Engineer: The target is a CMP/dCMP-type deaminase domain-containing protein, possibly just one domain of it. The site for our 92-residue minibinder combines the target's N-terminal loop and helix with a strand and loop near its C-terminus.

Target sequence: MDNYRPPTDFYFLRMAYLVSERGTCARRKVGCVFVNKRNHVIATGYNGNPSGFIHCINQPCDGAKSKSGEDLDKCQAIHAEQNALLQCKDVYDIDRVYTTLEPCVHCIKLLLNTSAKQIIFGEKYVHDLARSLWEISGRGYTYINKKVIVDKIN

Starting binder: MLEEVAKQIAELAQKKMGGDKYDVRLALKEDAGGKEKIRFYRYKKGSDDDADEKPYDFDEDGSPEVKKLFGDEEDYEELKKLFKLFMKLAKQ

Co-folded model of the target and the binder:
């Protein structure tokens, strides 16, 4: 296996997890990577408060104090996908979105207005409306379960 | 357990879909509707062309493309048995 090349989905999803290590939200660290048709990374983003705000890990916002799935609108953090969009020079060059956590409806609405063809993510976070909106577009939406990835064969 | 069954599926798929020419890897995936599938990633050994990587999705209804690559009905039926066991264990 010394010459192993991971499949592109595994490679870019792992890259999104590396990006998430810089996340500043006390509740959950999220990372996102945009990839074009030529397999070039064209943007990255991790979640964090807006520029100039106190980082959530230093002074948790109201959303960080709530249980998962509750009071999401109270969180000040900019989502990883949103920060990747702000970094992205050409949102019409996006082919695939790799993100560590299933996107919320607000991020889905933004991504629907880009060239993105697929969203691939490693952790589920149920947003029935977000899933429905993306599904209606006919674009790819794929959860990859990290626990059952088999990428080595001895 | 779950990991052992996943390895058995991967070994069978490497034998039947990969042979000496291709590497085969897999992951458990779900689509927007929540339907669970295995995605096989089949990549030509020694190639540095990303276009030589091809995904094949397989679920409880099977896959005509995977069946064709398997060729052997007995081995394909074994894949279907392992898939059912894998899905059962993955839900625990």
């Amino acid at each position: 296996m010394d010459n192993y090349r991971p499949p592109t989905d595994f490679y870019f999803l792992r890259m999104a997890y590396l990006v998430s290590e810089r996340g500043t939200c006390a509740r959950r660290k999220v990372g996102c990577v945009f990839v074009n048709k030529r397999n070039h990374v064209i943007a990255t983003g991790y979640n964090g408060n807006p520029s100039g705000f106190i980082h959530c890990i230093n002074q948790p916002c109201d959303g960080a104090k709530s249980k998962s799935g509750e009071d999401l609108d109270k969180c000040q953090a900019i989502h990883a996908e949103q920060n990747a969009l702000l970094q992205c020079k050409d949102v019409y060059d996006i082919d695939r979105v790799y993100t560590t956590l299933e996107p919320c409806v607000h991020c889905i609405k933004l991504l629907l207005n880009t060239s993105a063809k697929q969203i691939i993510f490693g952790e589920k976070y149920v947003h029935d409306l977000a899933r429905s909106l993306w599904e209606i577009s006919g674009r790819g939406y794929t959860y990859i379960n990290k626990k059952v990835i088999v990428d080595k064969i001895n | 357990m779950l990991e052992e069954v996943a390895k058995q599926i991967a070994e069978l798929a490497q034998k039947k879909m990969g042979g000496d020419k291709y590497d085969v890897r897999l992951a458990l995936k779900e689509d927007a509707g929540g339907k669970e599938k295995i995605r096989f990633y089949r990549y030509k050994k020694g190639s540095d062309d990303d276009a030589d990587e091809k995904p094949y999705d397989f679920d409880e209804d099977g896959s005509p493309e995977v069946k064709k690559l398997f060729g052997d009905e007995e081995d394909y039926e074994e894949l279907k048995k392992l898939f059912k066991l894998f899905m059962k264990l993955a839900k625990q």

Analyst: Every structure and binding outcome we discuss is a computed prediction rather than a measurement.

Engineer: The first candidate combines V24R and D49L. In the binder, V24 on strand 1 grazes target I153, and loop residue D49 grazes target R5. Is it worth pursuing for binding?

Analyst: No, it is predicted to bind worse, so the start remains the running best. The candidate has no reliable placement on the target, and such faint original contacts don't explain why.

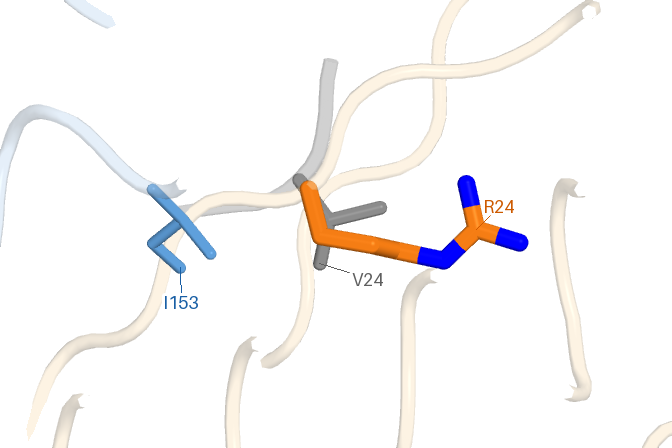
V24R is shown near target I153, with the old side chain gray, the new one orange and target residues blue. The close-ups each come from a single predicted structure, whose polar contacts are dashed; the discussion ignores those that don't recur across predictions.

Engineer: Binder Y41, on strand 2, rests against target P7, D9 and F10 and hydrogen-bonds to D9. What is the expected outcome of Y41S relative to the running best?

Analyst: Binding is likely impaired, and the new contacts are uncertain. Serine keeps a hydroxyl, but probably cannot cover that patch or reach the aspartate as tyrosine does.

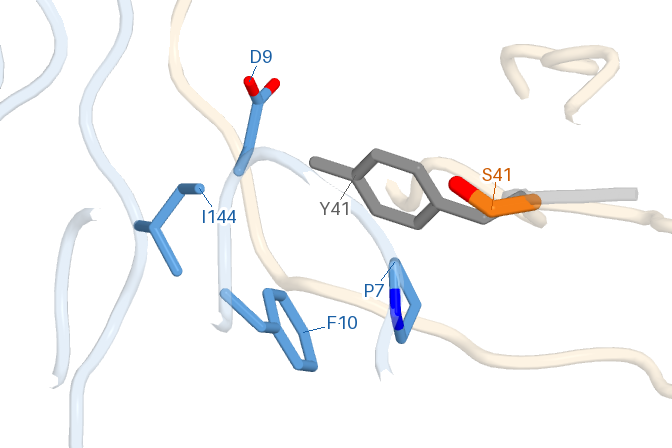
Y41S is shown with target P7, D9, F10 and I144.

Engineer: Next are L26I and E30N on strand 1. Binder L26 and E30 pack against target V150 and Y143 respectively and form backbone hydrogen bonds with them. E30 also makes a salt bridge with target K124. What is the predicted binding consequence?

Analyst: Decline. No bound arrangement emerges with confidence. Asparagine lacks the charge for the salt bridge, and isoleucine branches closer to the backbone, so either replacement could be responsible.

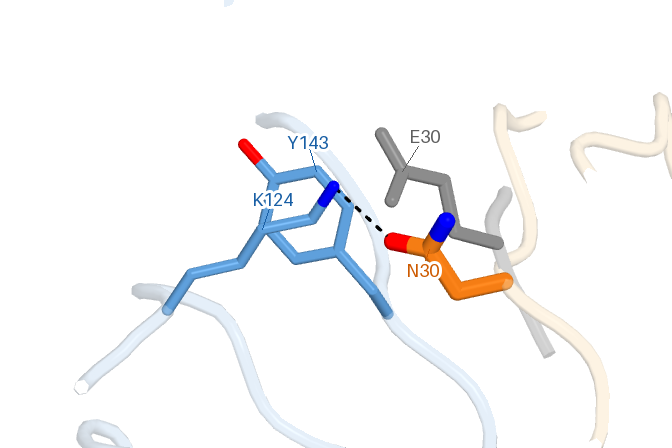
E30N is shown with target K124 and Y143.

Engineer: Binder loop residue D50 forms a salt bridge with target R5 and a hydrogen bond with target N39. In your opinion, does D50Q push predicted affinity up or down?

Analyst: Neither direction, it seems, so D50 stays. Glutamine keeps the hydrogen bond and packs against target N39, while binder D52 picks up a salt bridge with target R5, which may compensate.

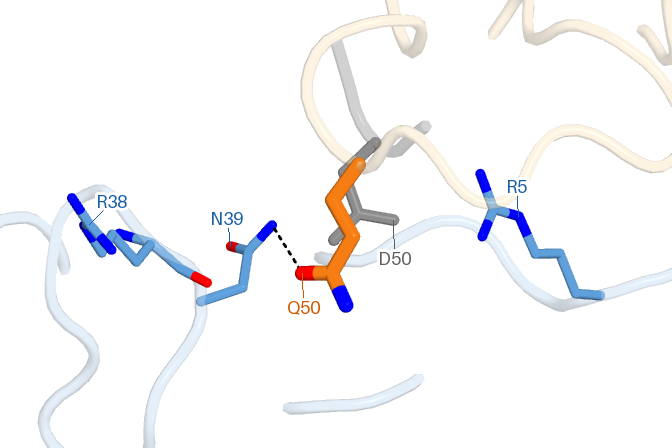
D50Q is shown with target R5, R38 and N39.

Engineer: D50L puts leucine in place of that same partner of target R5 and N39. How does the binder then compare with the running best?

Analyst: It is predicted to bind worse, with no dependable pose. Leucine's side chain offers neither charge nor hydrogen bonds, and probably suits this polar spot poorly.

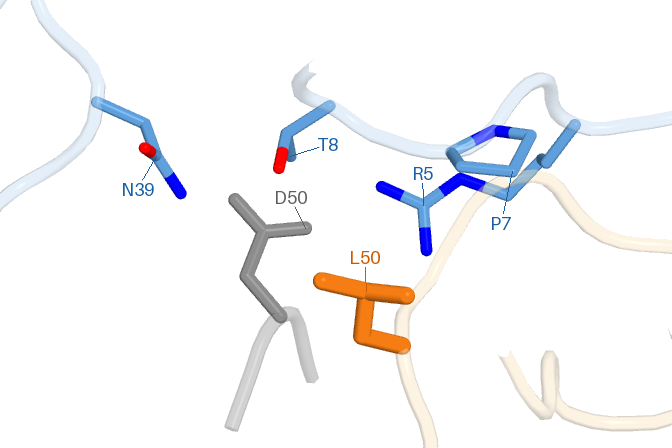
D50L is laid onto the earlier design's pose beside target R5, P7, T8 and N39.

Engineer: Binder A10, in helix 1, sits against target V150 and I153. Is A10L worth pursuing?

Analyst: Not for binding, which is predicted to be about unchanged, so A10 stays. Leucine meets the same two residues, suggesting there is room for extra bulk but little to gain from it.

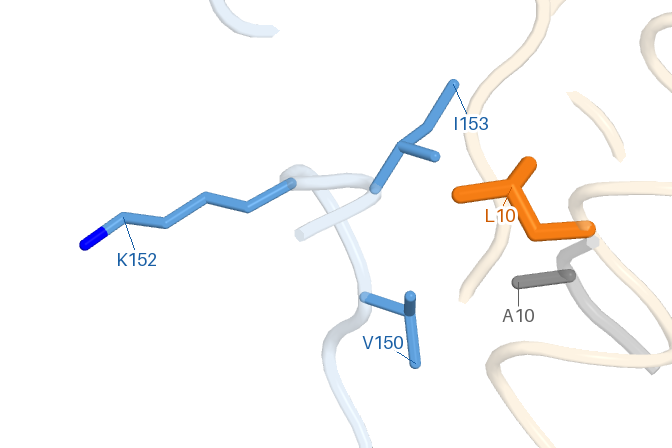
A10L is shown with target V150, K152 and I153.

Engineer: Now take E30K with D50L. Binder E30 contacts target K124 and Y143, and binder D50 contacts target R5 and N39. What binding outcome do you expect?

Analyst: Likely impaired relative to the running best, and the placement is unresolved. Lysine could repel target K124, but D50L is unfavorable alone, so the cost of the charge reversal is unknown.

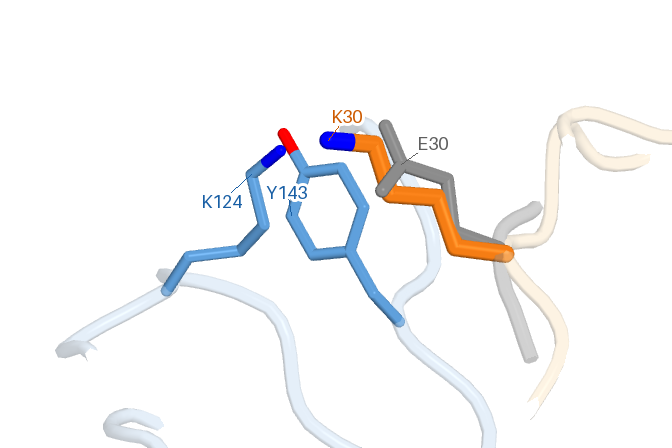
E30K is laid onto the earlier design's pose beside target K124 and Y143.

Engineer: On strand 3, binder E53 lies against target P7 and T8, hydrogen-bonding to both the backbone and side chain of T8. Describe the modelled binding consequence of E53F.

Analyst: Decline. Where the ring would sit is unclear, but it cannot make those hydrogen bonds, and any hydrophobic contact apparently fails to make up for them.

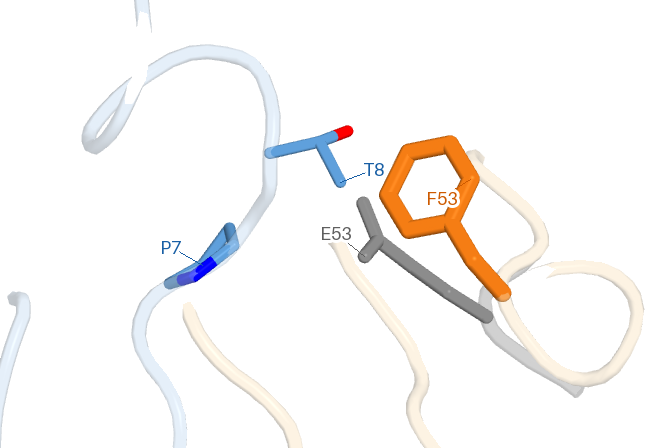
E53F is shown with target P7 and T8.

Engineer: K7L and E11K both fall in binder helix 1, where neither original residue keeps a steady contact with the target. Do they push affinity up or down?

Analyst: Up, in the prediction, and this candidate becomes the running best. L7 brushes target V150 and K152, and K11 brushes target I153. Leucine may extend the hydrophobic surface while removing a positive charge near target K152. These light contacts explain little, though, and neither replacement can be credited alone.

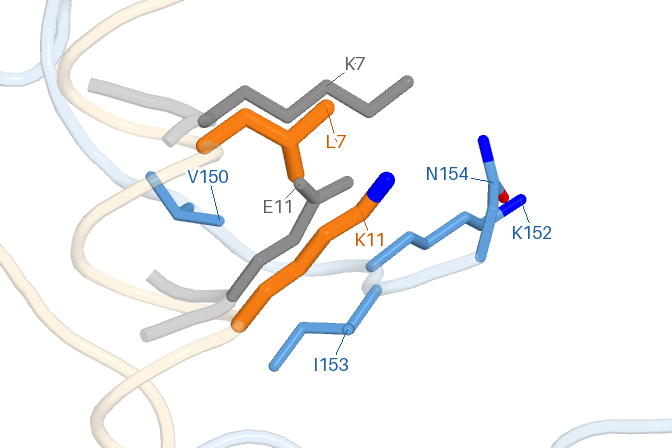
K7L and E11K are shown with target V150, K152, I153 and N154.

Engineer: On strand 1, binder L28 packs against target N145 and V148 and shares backbone hydrogen bonds with both. On strand 2, binder Y43 leans on target R5 and P7. Following L28A and Y43L, how does the binder compare with the running best?

Analyst: It is predicted to bind better, and both replacements carry forward. A28 keeps both backbone bonds and the packing on target V148, while L43 retains target P7. Binder A27 gains contact with target I149, and binder Q14 loses target I153. Smaller side chains may let the sheet settle more comfortably, but their separate effects are unknown.

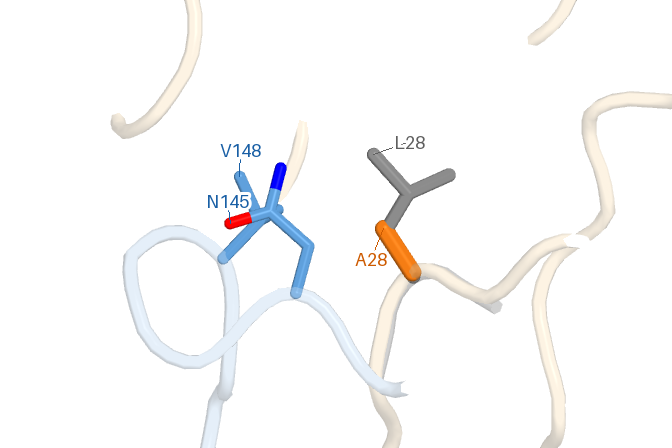
L28A is shown with target N145 and V148.

Engineer: Binder K29, also on strand 1, rests against target T142. Is K29I worth pursuing for binding?

Analyst: Yes, it is expected to bind better and becomes the running best. Isoleucine keeps target T142 and adds target I144. A branched hydrophobic side chain favors strand geometry and probably covers this surface better than flexible, charged lysine.

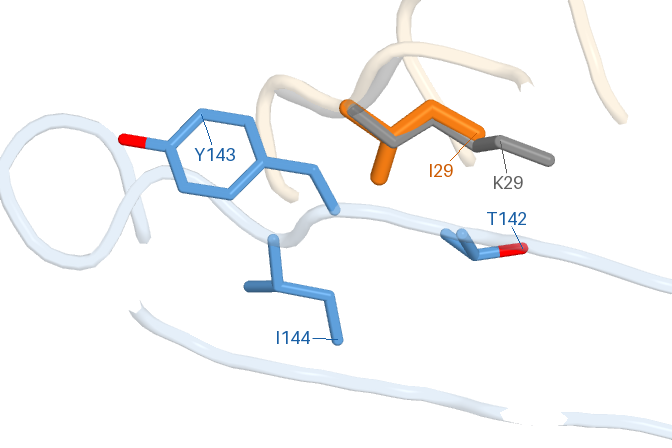
K29I is shown with target T142, Y143 and I144.

Engineer: Binder L2, in helix 1, contacts target V148, and binder A27, on strand 1, contacts target F10 and I149. Give me the expected binding outcome of L2Y with A27E.

Analyst: Likely greatly impaired relative to the running best, with no trustworthy pose. Glutamate may force bulk and charge into a snug hydrophobic spot, although the larger tyrosine could also contribute.

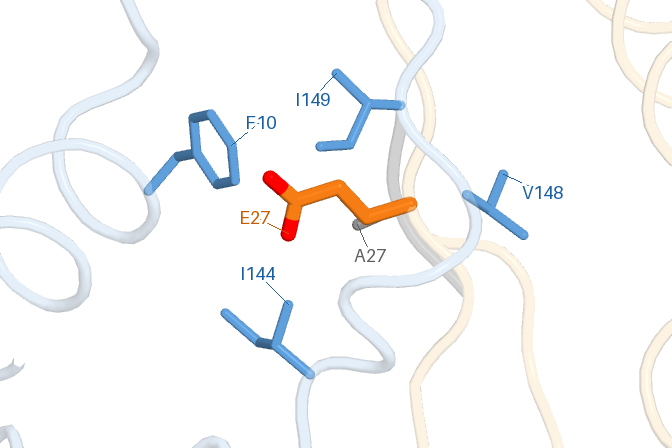
A27E is shown with target F10, I144, V148 and I149.

Engineer: Back in the binder loop, D50S replaces the aspartate that engages target R5 and N39. What is the predicted effect on binding?

Analyst: None, or close to it, so D50 stays. Serine only skims target K37 and N39. Together with glutamine and leucine, it suggests that this position can spare its salt bridge but prefers a polar residue.

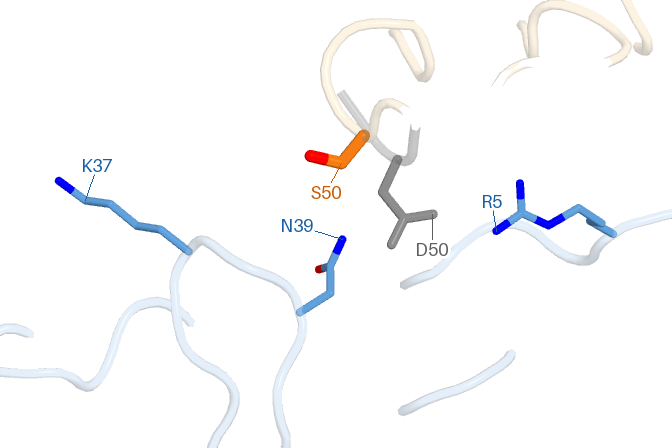
D50S is shown with target R5, K37 and N39.

Engineer: Binder F86, in helix 3, packs against target V148. I'd like your view on whether F86V moves affinity up or down.

Analyst: Up, as computed, making this the running best. Valine hardly reaches target V148, so the contacts don't account for the gain. Perhaps removing the ring eases the fit of neighboring residues.

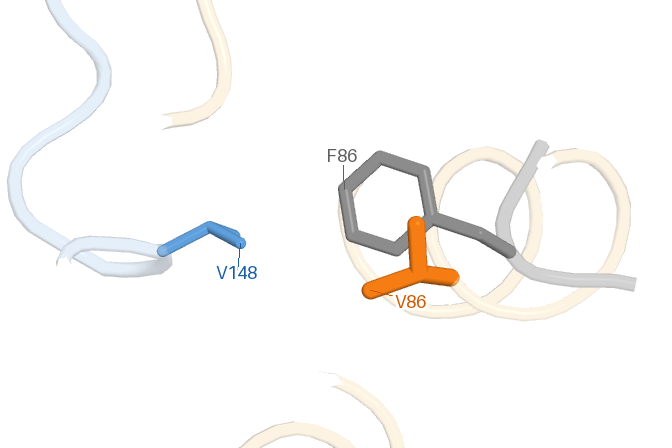
F86V is shown with target V148.

Engineer: Binder I29 now lies against target T142 and I144. Following I29A, how does binding compare with the running best?

Analyst: It is predicted to be worse. Alanine makes only glancing contact with target T142, Y143 and I144. Binder A27 gains packing on target I144, binder A32 a backbone hydrogen bond to target R131, and binder R39 a hydrogen bond to target T142. These apparently cannot replace the isoleucine's packing.

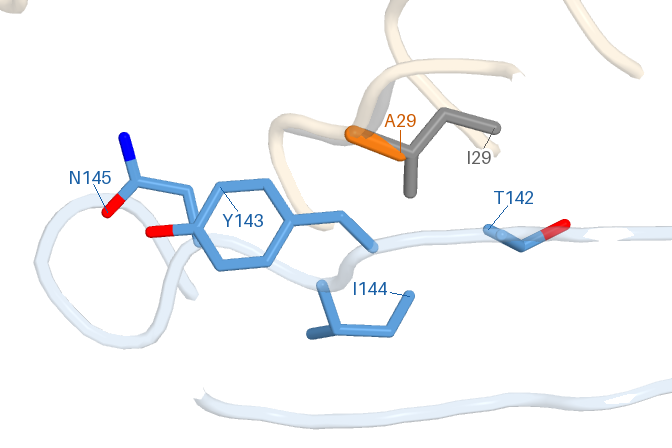
I29A is shown with target T142, Y143, I144 and N145.

Engineer: Consider I29R with E30G. Binder I29 covers target T142 and I144, while binder E30 pairs with target K124 and Y143. Is this candidate worth pursuing?

Analyst: No, it is predicted to bind far worse. Arginine retains both packing partners and adds a salt bridge with target D9 and a hydrogen bond to target T142. Glycine keeps only the backbone bond to target Y143, and binder R25 loses contact with target P7. Losing glutamate's contacts and loosening the strand may outweigh the new bonds, though arginine could carry its own cost.

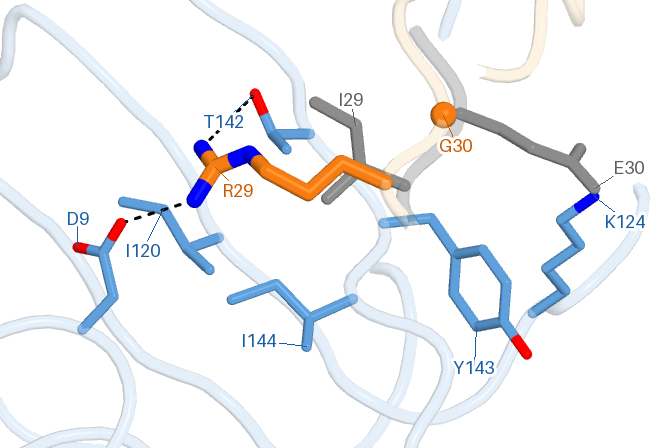
I29R and E30G are shown with target D9, I120, K124, T142, Y143 and I144.

Engineer: Q92, at the binder's C-terminus, lightly touches target K147. What is the expected binding outcome of Q92E?

Analyst: Likely comparable to the running best, so Q92 stays. Glutamate finds no lasting target contact, perhaps because the chain end is too mobile to hold a salt bridge.

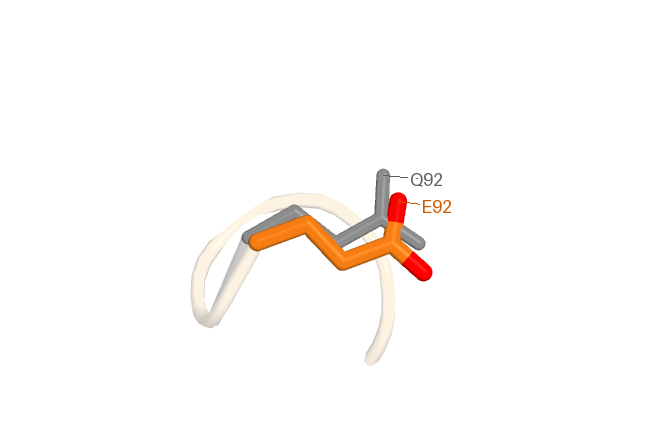
Q92E is shown with no target residue close enough to draw.

Engineer: Which design is best overall?

Analyst: The one carrying K7L, E11K, L28A, K29I, Y43L and F86V. It is predicted to bind far better than the start, and its interface is modelled with confidence.

Final binder: MLEEVALQIAKLAQKKMGGDKYDVRLAAIEDAGGKEKIRFYRLKKGSDDDADEKPYDFDEDGSPEVKKLFGDEEDYEELKKLFKLVMKLAKQ

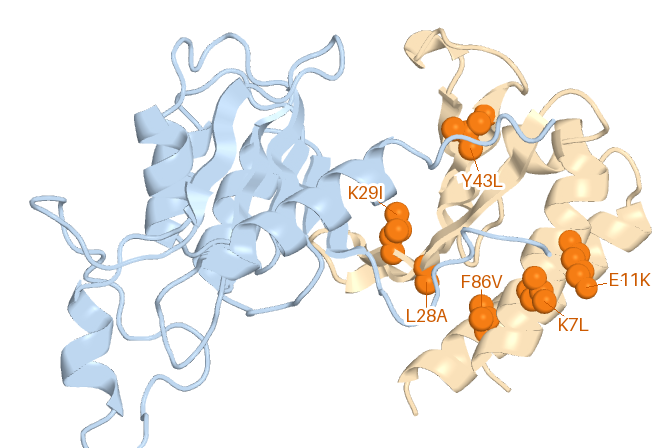
The whole final complex is shown with the target pale blue, the binder pale orange and side chains that differ from the start as orange spheres.

Engineer: So what does this target want from a binder?

Analyst: The predictions favor a binder strand whose L26, A28 and E30 form backbone hydrogen bonds along target Y143, N145, V148 and V150. On that strand, they favor hydrophobic isoleucine at 29, over target T142 and I144. They also support a small nonpolar residue at 27 and glutamate at 30, facing target K124, though that evidence comes from paired replacements.

Against the target's N-terminal region, they favor an aromatic hydrogen-bonding residue at binder position 41, a hydrogen-bond acceptor at 53 and a polar residue at 50. Elsewhere in the binder, valine is preferred to phenylalanine at 86, and L7 with K11 and A28 with L43 are favored as pairs.

They argue against trimming binder positions 29 or 41 and against hydrophobic replacements at 50 or 53. Less certainly, they disfavor charge at 27 and losing the acid at 30. Added bulk or extra polar bonds are not enough on their own to improve predicted binding.